The site on TusB, a sulfurtransferase complex subunit from Marinobacter, poses a problem of mixed chemistry. Its strands offer nonpolar side chains alongside polar backbone groups, while nearby loops and helices carry charges. A binder has to cover this surface without stranding polar atoms away from water. Computed assessments of the interface, not experiments, lie behind every binding outcome here, and the structures are computed too.

The target sequence is: MTSLHTLHILNKTPGHPRSAACMEALRPGDALLLTENAVLALATSGCRGINIPVYALMPDVKARGLEQNAGEAALVSYPDMVDLTARAQHIISW

The starting binder, a nanobody, is: QVQLQESGGGLVQAGGSLRLSCTASGRTLNLLGMGWFRQAPGKEREFVATVRFLPDGTDYADSVKGRFTISRDNAKNTVYLQMNSLKPEDTAVYYCAAITNPEYRIAEYYKYWGQGTQVTVSS

Modelled complex:
């Protein structure tokens, strides 16, 4: 069973220095979870071409009117987020 | 882009069995589940079964519980629908579908669809 190495949880806007640092840290075997204002990245094409799984927390996406902007990103519920954290060997909160 | 290819449909006598397969190809990294819907002539498309990837699990329409089993071969990006004790009422076009949203029973939330495979159950 392939395990998830690092789950990167990002809650900063796309222009924030921590968002840039997060994007540069992504490696094969990791996943990215966008929460809070980080879901604004869906509107900027900033997540296109990322070759690891990209998730966005659905309540945060809905709150910002971004459901139509999800593209290939998967929208996940709070229980789905809990399952992701349980699968990861490491979690980095940005 | 995800492409779905169904196989395994056909004609079978009532009480018989069929196994449907659906293979996903393309950018499958973000799929949260895959499942089956069906549509009989003159009826609306209805949910049959889904396998969830996050969290792992299965769900079935009441009309097929105990008769149909959905399963997954993760290594092949393939799901199967084993259909036993088939009835004439099961006659429909069966569609494989894949979802990136947690609303697993609602067809409108399934983003990717196959072309469909005909299942005909004669009495």
């Amino acid at each position: 069973m392939t395990s998830l190495h690092t789950l990167h949880i990002l809650n900063k806007t796309p222009g924030h220095p921590r968002s840039a640092a997060c994007m540069e840290a992504l490696r094969p075997g990791d996943a990215l979870l966008l929460t809070e204002n980080a879901v604004l990245a869906l509107a900027t094409s900033g997540c296109r071409g990322i070759n690891i799984p990209v998730y966005a927390l659905m309540p945060d996406v809905k709150a910002r009117g971004l459901e139509q902007n999800a593209g290939e990103a998967a929208l996940v519920s709070y229980p789905d987020m809990v399952d992701l954290t349980a699968r990861a060997q490491h979690i980095i909160s940005w | 882009q995800v492409q779905l290819q169904e196989s395994g449909g056909g004609l079978v006598q009532a009480g018989g069995s069929l196994r449907l397969s659906c293979t996903a190809s393309g950018r499958t990294l973000n799929l949260l589940g895959m499942g089956w819907f069906r549509q009989a002539p003159g009826k609306e498309r209805e949910f049959v079964a889904t396998v969830r990837f996050l969290p792992d699990g299965t769900d079935y329409a009441d009309s097929v519980k105990g008769r149909f089993t959905i399963s997954r071969d993760n290594a092949k990006n393939t799901v199967y629908l084993q259909m036993n004790s088939l009835k004439p009422e099961d006659t429909a076009v069966y569609y494989c579908a894949a979802i990136t949203n947690p609303e697993y029973r609602i067809a409108e939330y399934y983003k990717y669809w196959g072309q469909g495979t005909q299942v005909t159950v004669s009495s």

Numbering runs sequentially along each chain, without an antibody scheme. Each mutant carries swaps in the binder and is compared with the incumbent, the best design so far, from which it is made.

Predicted affinity after Tyr112→Arg, in CDR3, stands below that of the starting design. The tyrosine only grazes target Glu72, and arginine, despite its complementary charge, finds no lasting partner. Binder Arg52 gains a salt bridge to target Asp80, but binder Lys111 loses its hydrogen bond to the backbone of target Gly71, which may be the greater cost.

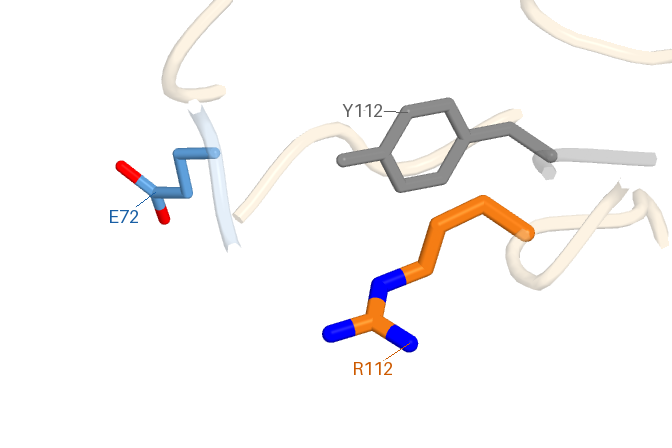
Tyr112→Arg is shown near target Glu72, with the old side chain gray, the new one orange and target residues blue. The close-ups each come from a single predicted structure, whose polar contacts are dashed; the description keeps to bonds found in a majority of the models.

For the Leu29→Phe mutant, in CDR1, modelled affinity rises relative to the incumbent. Leucine rests against target Ile52, whereas phenylalanine spreads across target Asn51, Ile52 and Pro53. The broad ring probably buries more of this loop. This mutant becomes the incumbent.

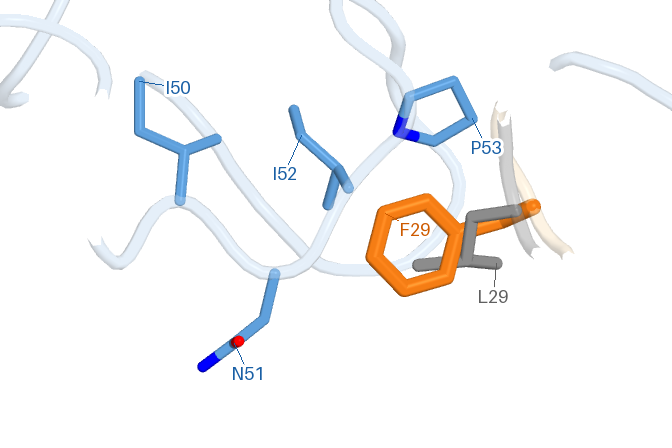
Leu29→Phe is shown with target Ile50, Asn51, Ile52 and Pro53.

The next mutant pairs Pro55→Ala with Asp56→Arg in CDR2, and its predicted binding is stronger than the incumbent's. Proline lies against target Asp83; alanine instead meets target Pro79 and Asp80 and hydrogen-bonds to the latter through its backbone. Replacing proline frees a backbone NH and relaxes the loop, which may allow this shift. Binder Leu54 also trades contact with target Arg87 for Tyr55, while binder Gln1 and Arg27 lose some contact with target Glu72.

Position 56 looks less favorable, since a salt bridge to target Arg87 gives way to two neighboring positive charges. Neither swap can be credited alone, and both are carried forward.

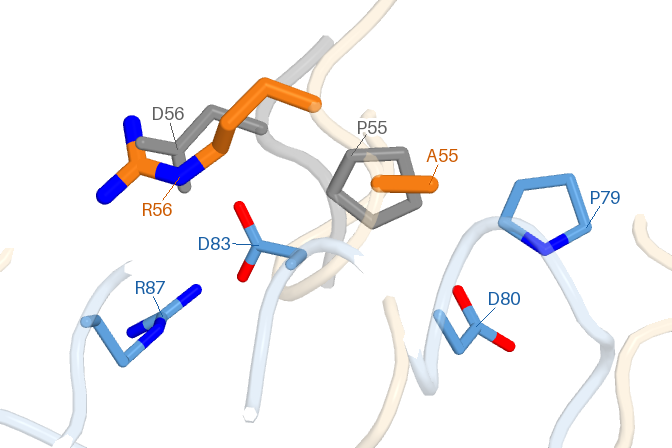
Pro55→Ala and Asp56→Arg are shown with target Pro79, Asp80, Asp83 and Arg87.

Computed affinity after Asn101→Tyr, in CDR3, stands level with the incumbent's. Asparagine brushes target Met58 and Leu75, while tyrosine settles against both and hydrogen-bonds to target Glu67. The added contacts bring no evident benefit, and Asn101 stays.

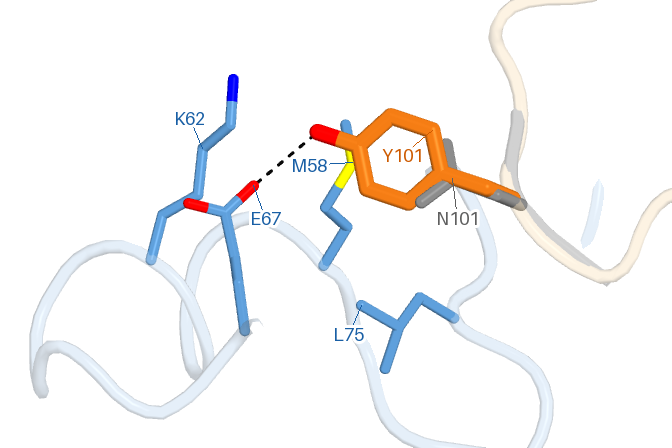
Asn101→Tyr is shown with target Met58, Lys62, Glu67 and Leu75.

With Glu103→Tyr and Lys111→Tyr together in CDR3, predicted affinity falls. Position 103 goes from skimming target Lys62 to contacting target Met58 and hydrogen-bonding to Glu67. Position 111, however, gives up its bond to the backbone of target Gly71. That loss may outweigh the gains, though the paired swaps leave the cause open.

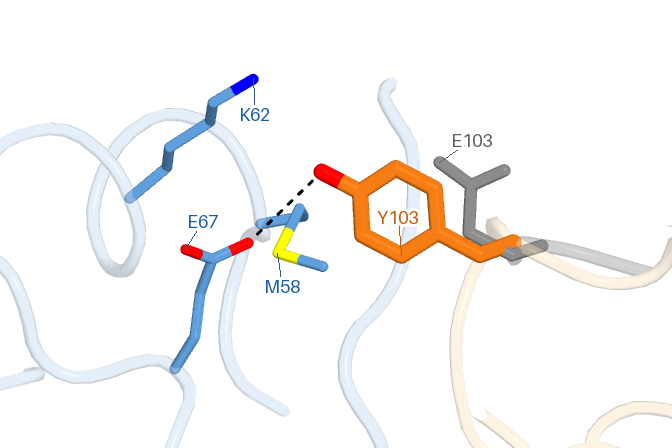
Glu103→Tyr is shown with target Met58, Lys62 and Glu67.

Leu32→Asn in CDR1 comes with Asn101→Thr in CDR3, and modelled binding is weaker than the incumbent's. Leu32 covers a nonpolar patch of target Tyr55, Ala74 and Val76. Asparagine replaces that cover with a hydrogen bond to the backbone of target Leu75, a residue the new threonine also touches. A polar group must shed water to make such a bond, so it may not repay the lost packing, although the threonine could share the blame.

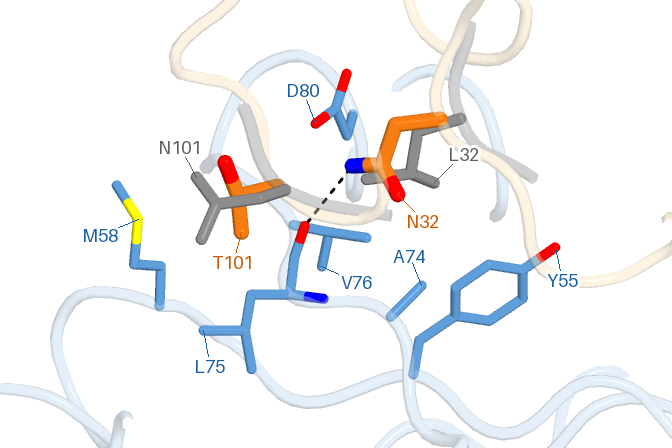
Leu32→Asn and Asn101→Thr are shown with target Tyr55, Met58, Ala74, Leu75 and Val76.

Expected affinity after Tyr109→Lys, in CDR3, is about the same as the incumbent's. Tyrosine has no persistent contact, and lysine only just reaches target Glu67, which now also has the like charge of binder Glu103 nearby. The position appears peripheral, and the swap is not kept.

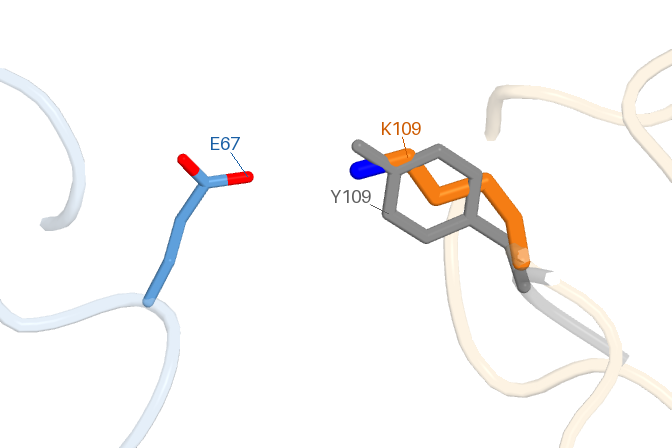
Tyr109→Lys is shown with target Glu67.

For the Phe29→Gly mutant, computed affinity drops. Glycine makes a backbone hydrogen bond to target Tyr55 but leaves the loop from Asn51 to Pro53 without its covering ring. Binder Arg27 loses its links to target Asn51 and Glu72, and binder Asn30 its bond to target Val54. The ring thus seems to help position its CDR1 neighbors as well.

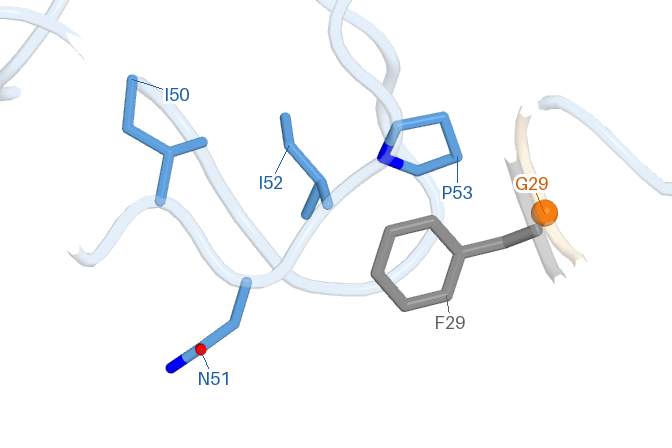
Phe29→Gly is shown with the target loop from Ile50 to Pro53.

Next comes Leu32→Phe, whose predicted binding is far weaker than the incumbent's. Leucine fits against target Tyr55, Ala74 and Val76, but the mutant cannot be placed reliably on the target. The ring may be too bulky for this spot, though there are no trustworthy new contacts to confirm it.

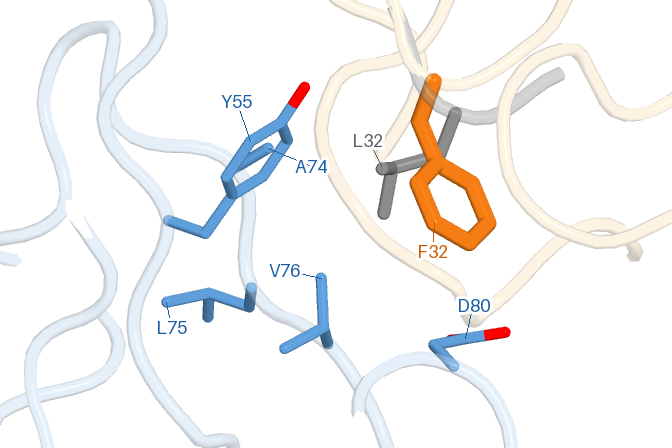
Leu32→Phe is shown with target Tyr55, Ala74, Leu75, Val76 and Asp80.

Modelled affinity after Arg56→Lys in CDR2 and Tyr104→Glu in CDR3 stands below the incumbent's. Arg56 sits near target Arg87 and Tyr104 lightly touches target Asp80, while neither replacement holds a contact. Glutamate might be unwelcome near an acidic helix, but the contacts do not really explain the result.

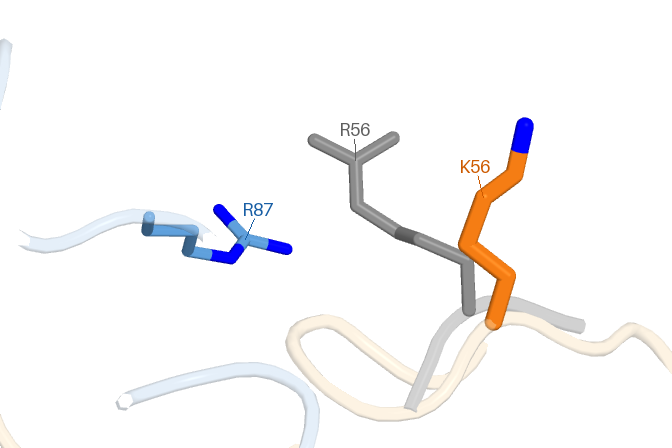
Arg56→Lys is shown with target Arg87.

For Leu54→Phe, in CDR2, predicted affinity falls steeply. The ring keeps leucine's target partners, Tyr55, Asp80, Asp83 and Leu84, and adds Arg87. Yet binder Ala55 loses both its packing and its hydrogen bond with target Asp80, and binder Arg27 loses its bond to the backbone of target Ile50. Making room for the larger side chain plausibly displaces other parts of the binder.

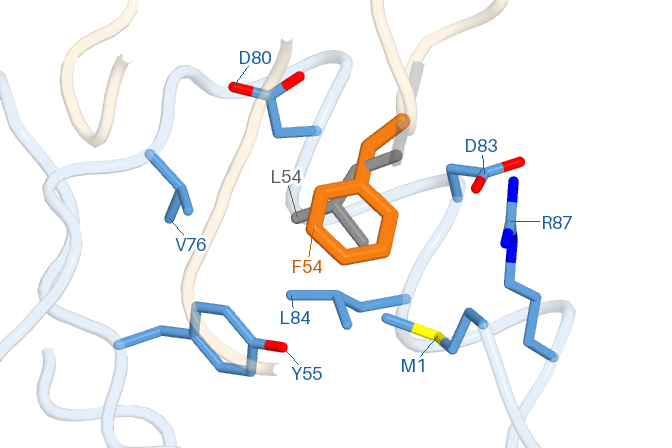
Leu54→Phe is shown with target Tyr55, Val76, Asp80, Asp83, Leu84 and Arg87.

The Leu32→Ile mutant is computed to bind more strongly than the incumbent. Of leucine's target partners, Tyr55, Ala74 and Val76, isoleucine keeps only Tyr55, and binder Leu54 loses touch with target Asp83. These contacts do not account for the gain. Isoleucine has the same size but branches closer to the backbone, so it may suit the local shape better. This mutant becomes the incumbent.

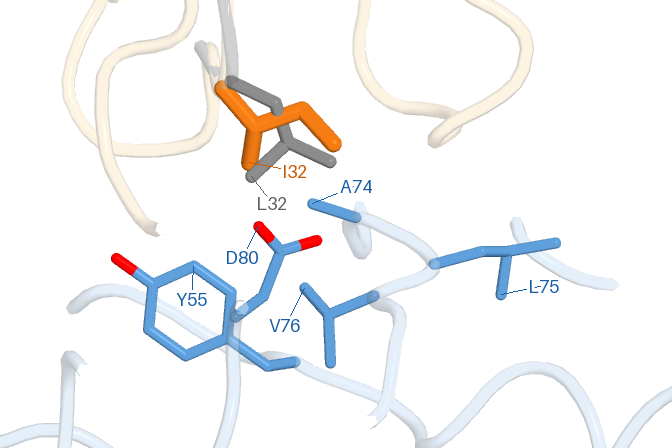
Leu32→Ile is shown with target Tyr55, Ala74, Leu75, Val76 and Asp80.

Predicted affinity after Leu54→Asn stands far below the incumbent's. Leucine now nestles among target Tyr55, Val76, Asp80 and Leu84, and asparagine exchanges all this for a hydrogen bond to target Arg87. Binder Ala55 also lets go of target Pro79 and Asp80. New contacts from binder Pro102 and Tyr104 do not compensate. Taken with the phenylalanine result, this suggests that position 54 needs both nonpolar character and moderate size.

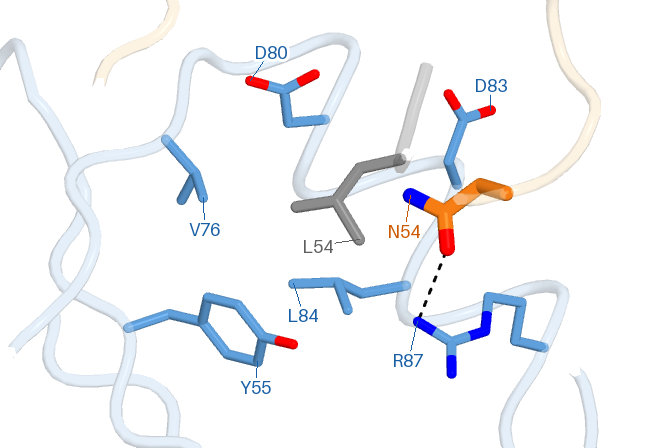
Leu54→Asn is shown with target Tyr55, Val76, Asp80, Asp83, Leu84 and Arg87.

With Asn30→Met in CDR1 and Lys111→His in CDR3, modelled affinity declines. Asn30 hydrogen-bonds to the backbone of target Val54 and Glu72, whereas methionine, lacking the amide, merely leans on Glu72. Histidine fails to keep lysine's bond to target Gly71. Both swaps remove bonds to the target backbone, and either could be responsible.

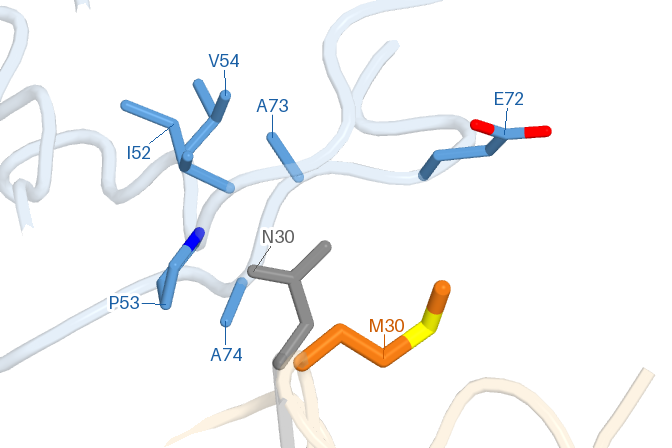
Asn30→Met is shown with target Ile52 to Val54 and Glu72 to Ala74.

In the case of Ala55→Met, expected binding is on par with the incumbent's. Methionine retains contact with target Pro79 and Asp80 and extends to Asp83, where the backbone hydrogen bond now lands. Binder Asn30 gains packing against target Glu72, but binder Leu54 parts from target Tyr55. The changes may cancel, and Ala55 stays.

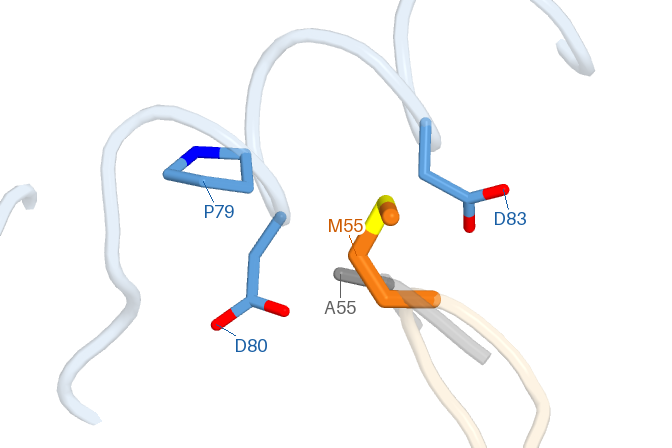
Ala55→Met is shown with target Pro79, Asp80 and Asp83.

Computed affinity after Asn30→Lys stands below the incumbent's. Lysine forms a salt bridge with target Glu72 at the expense of the bonds to the Val54 and Glu72 backbone, and binder Ile32 loses contact with target Tyr55. A charge pair on a flexible side chain is apparently a poor substitute for a well-placed amide.

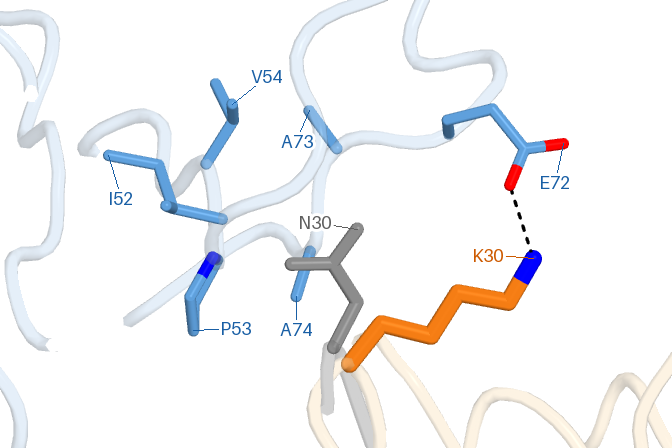
Asn30→Lys is shown with target Ile52 to Val54 and Glu72 to Ala74.

For the Ala55→Thr mutant, predicted affinity falls. Threonine still touches target Pro79 but loses the packing and backbone bond with Asp80, although binder Leu54 gains a backbone bond to target Arg87. Since the longer methionine is tolerated, threonine's branching or polarity is a likelier cause than size alone.

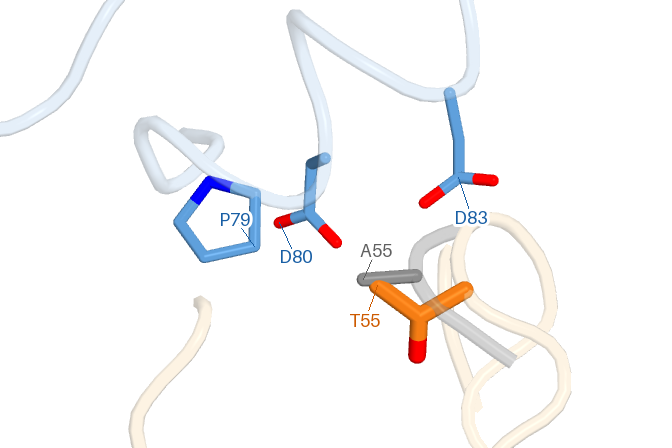
Ala55→Thr is shown with target Pro79, Asp80 and Asp83.

A mutant combining Phe29→Asp and Tyr104→Phe has weaker modelled binding than the incumbent. Aspartate keeps only target Pro53 from the ring's footprint, and Phe104 loses tyrosine's faint contact with target Asp80. Binder Arg27 no longer bonds to target Asn51, and binder Ile32 leaves target Tyr55. The resemblance to the glycine mutant points toward position 29, without isolating it.

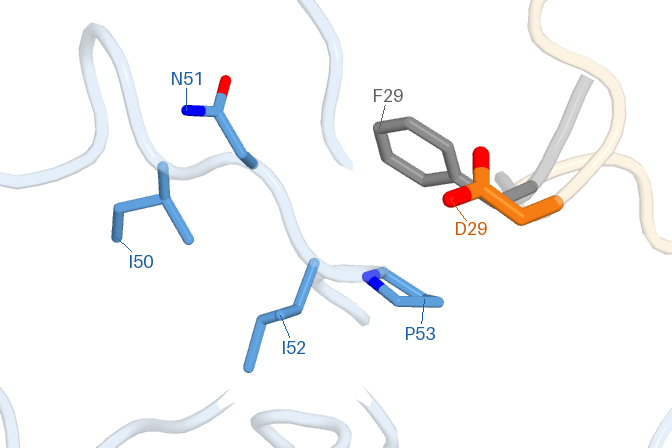
Phe29→Asp is shown with the target loop from Ile50 to Pro53.

The best design overall carries Leu29→Phe, Leu32→Ile, Pro55→Ala and Asp56→Arg. It is predicted to bind far better than the starting nanobody, with a confidently modelled interface.

Its sequence is: QVQLQESGGGLVQAGGSLRLSCTASGRTFNLIGMGWFRQAPGKEREFVATVRFLARGTDYADSVKGRFTISRDNAKNTVYLQMNSLKPEDTAVYYCAAITNPEYRIAEYYKYWGQGTQVTVSS

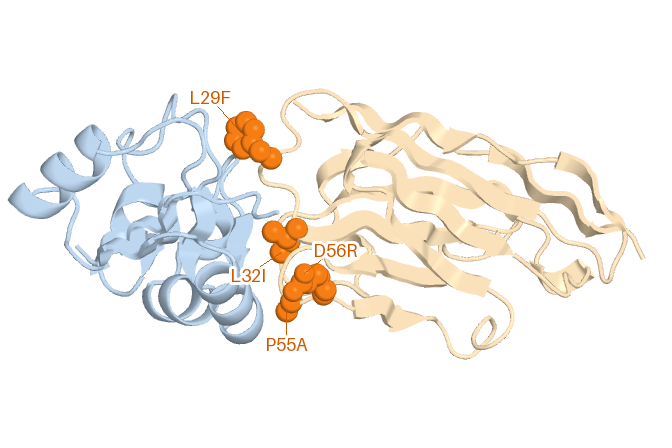
The whole final complex is shown with the target pale blue, the binder pale orange and the side chains that differ from the start as orange spheres.

Against this target, the predictions favor closely fitted nonpolar side chains supported by hydrogen bonds to the target backbone. In CDR1, that means an aromatic ring at 29 over target Asn51 to Pro53, isoleucine at 32 against target Tyr55, and asparagine at 30 for the backbone of target Val54 and Glu72. Binder Arg27 adds links to target Asn51 and Glu72.

In CDR2, they favor leucine at 54, between the target's strands and helix, and a residue at 55, such as alanine, that lets the backbone bond to that helix. Binder Arg56 is retained, but its own value is unproven. In CDR3, Thr100 pairs backbone to backbone with target Leu75, Pro102 rests on target Met58, Leu75 and Ser77, and Lys111 reaches the backbone of target Gly71.

The predictions disfavor phenylalanine at binder positions 32 and 54, small or polar replacements at 29 and 54, threonine at 55, and swaps that sacrifice the hydrogen bonds of Asn30 or Lys111. An added contact or salt bridge is no assurance of higher predicted affinity, particularly when neighboring residues lose their hold.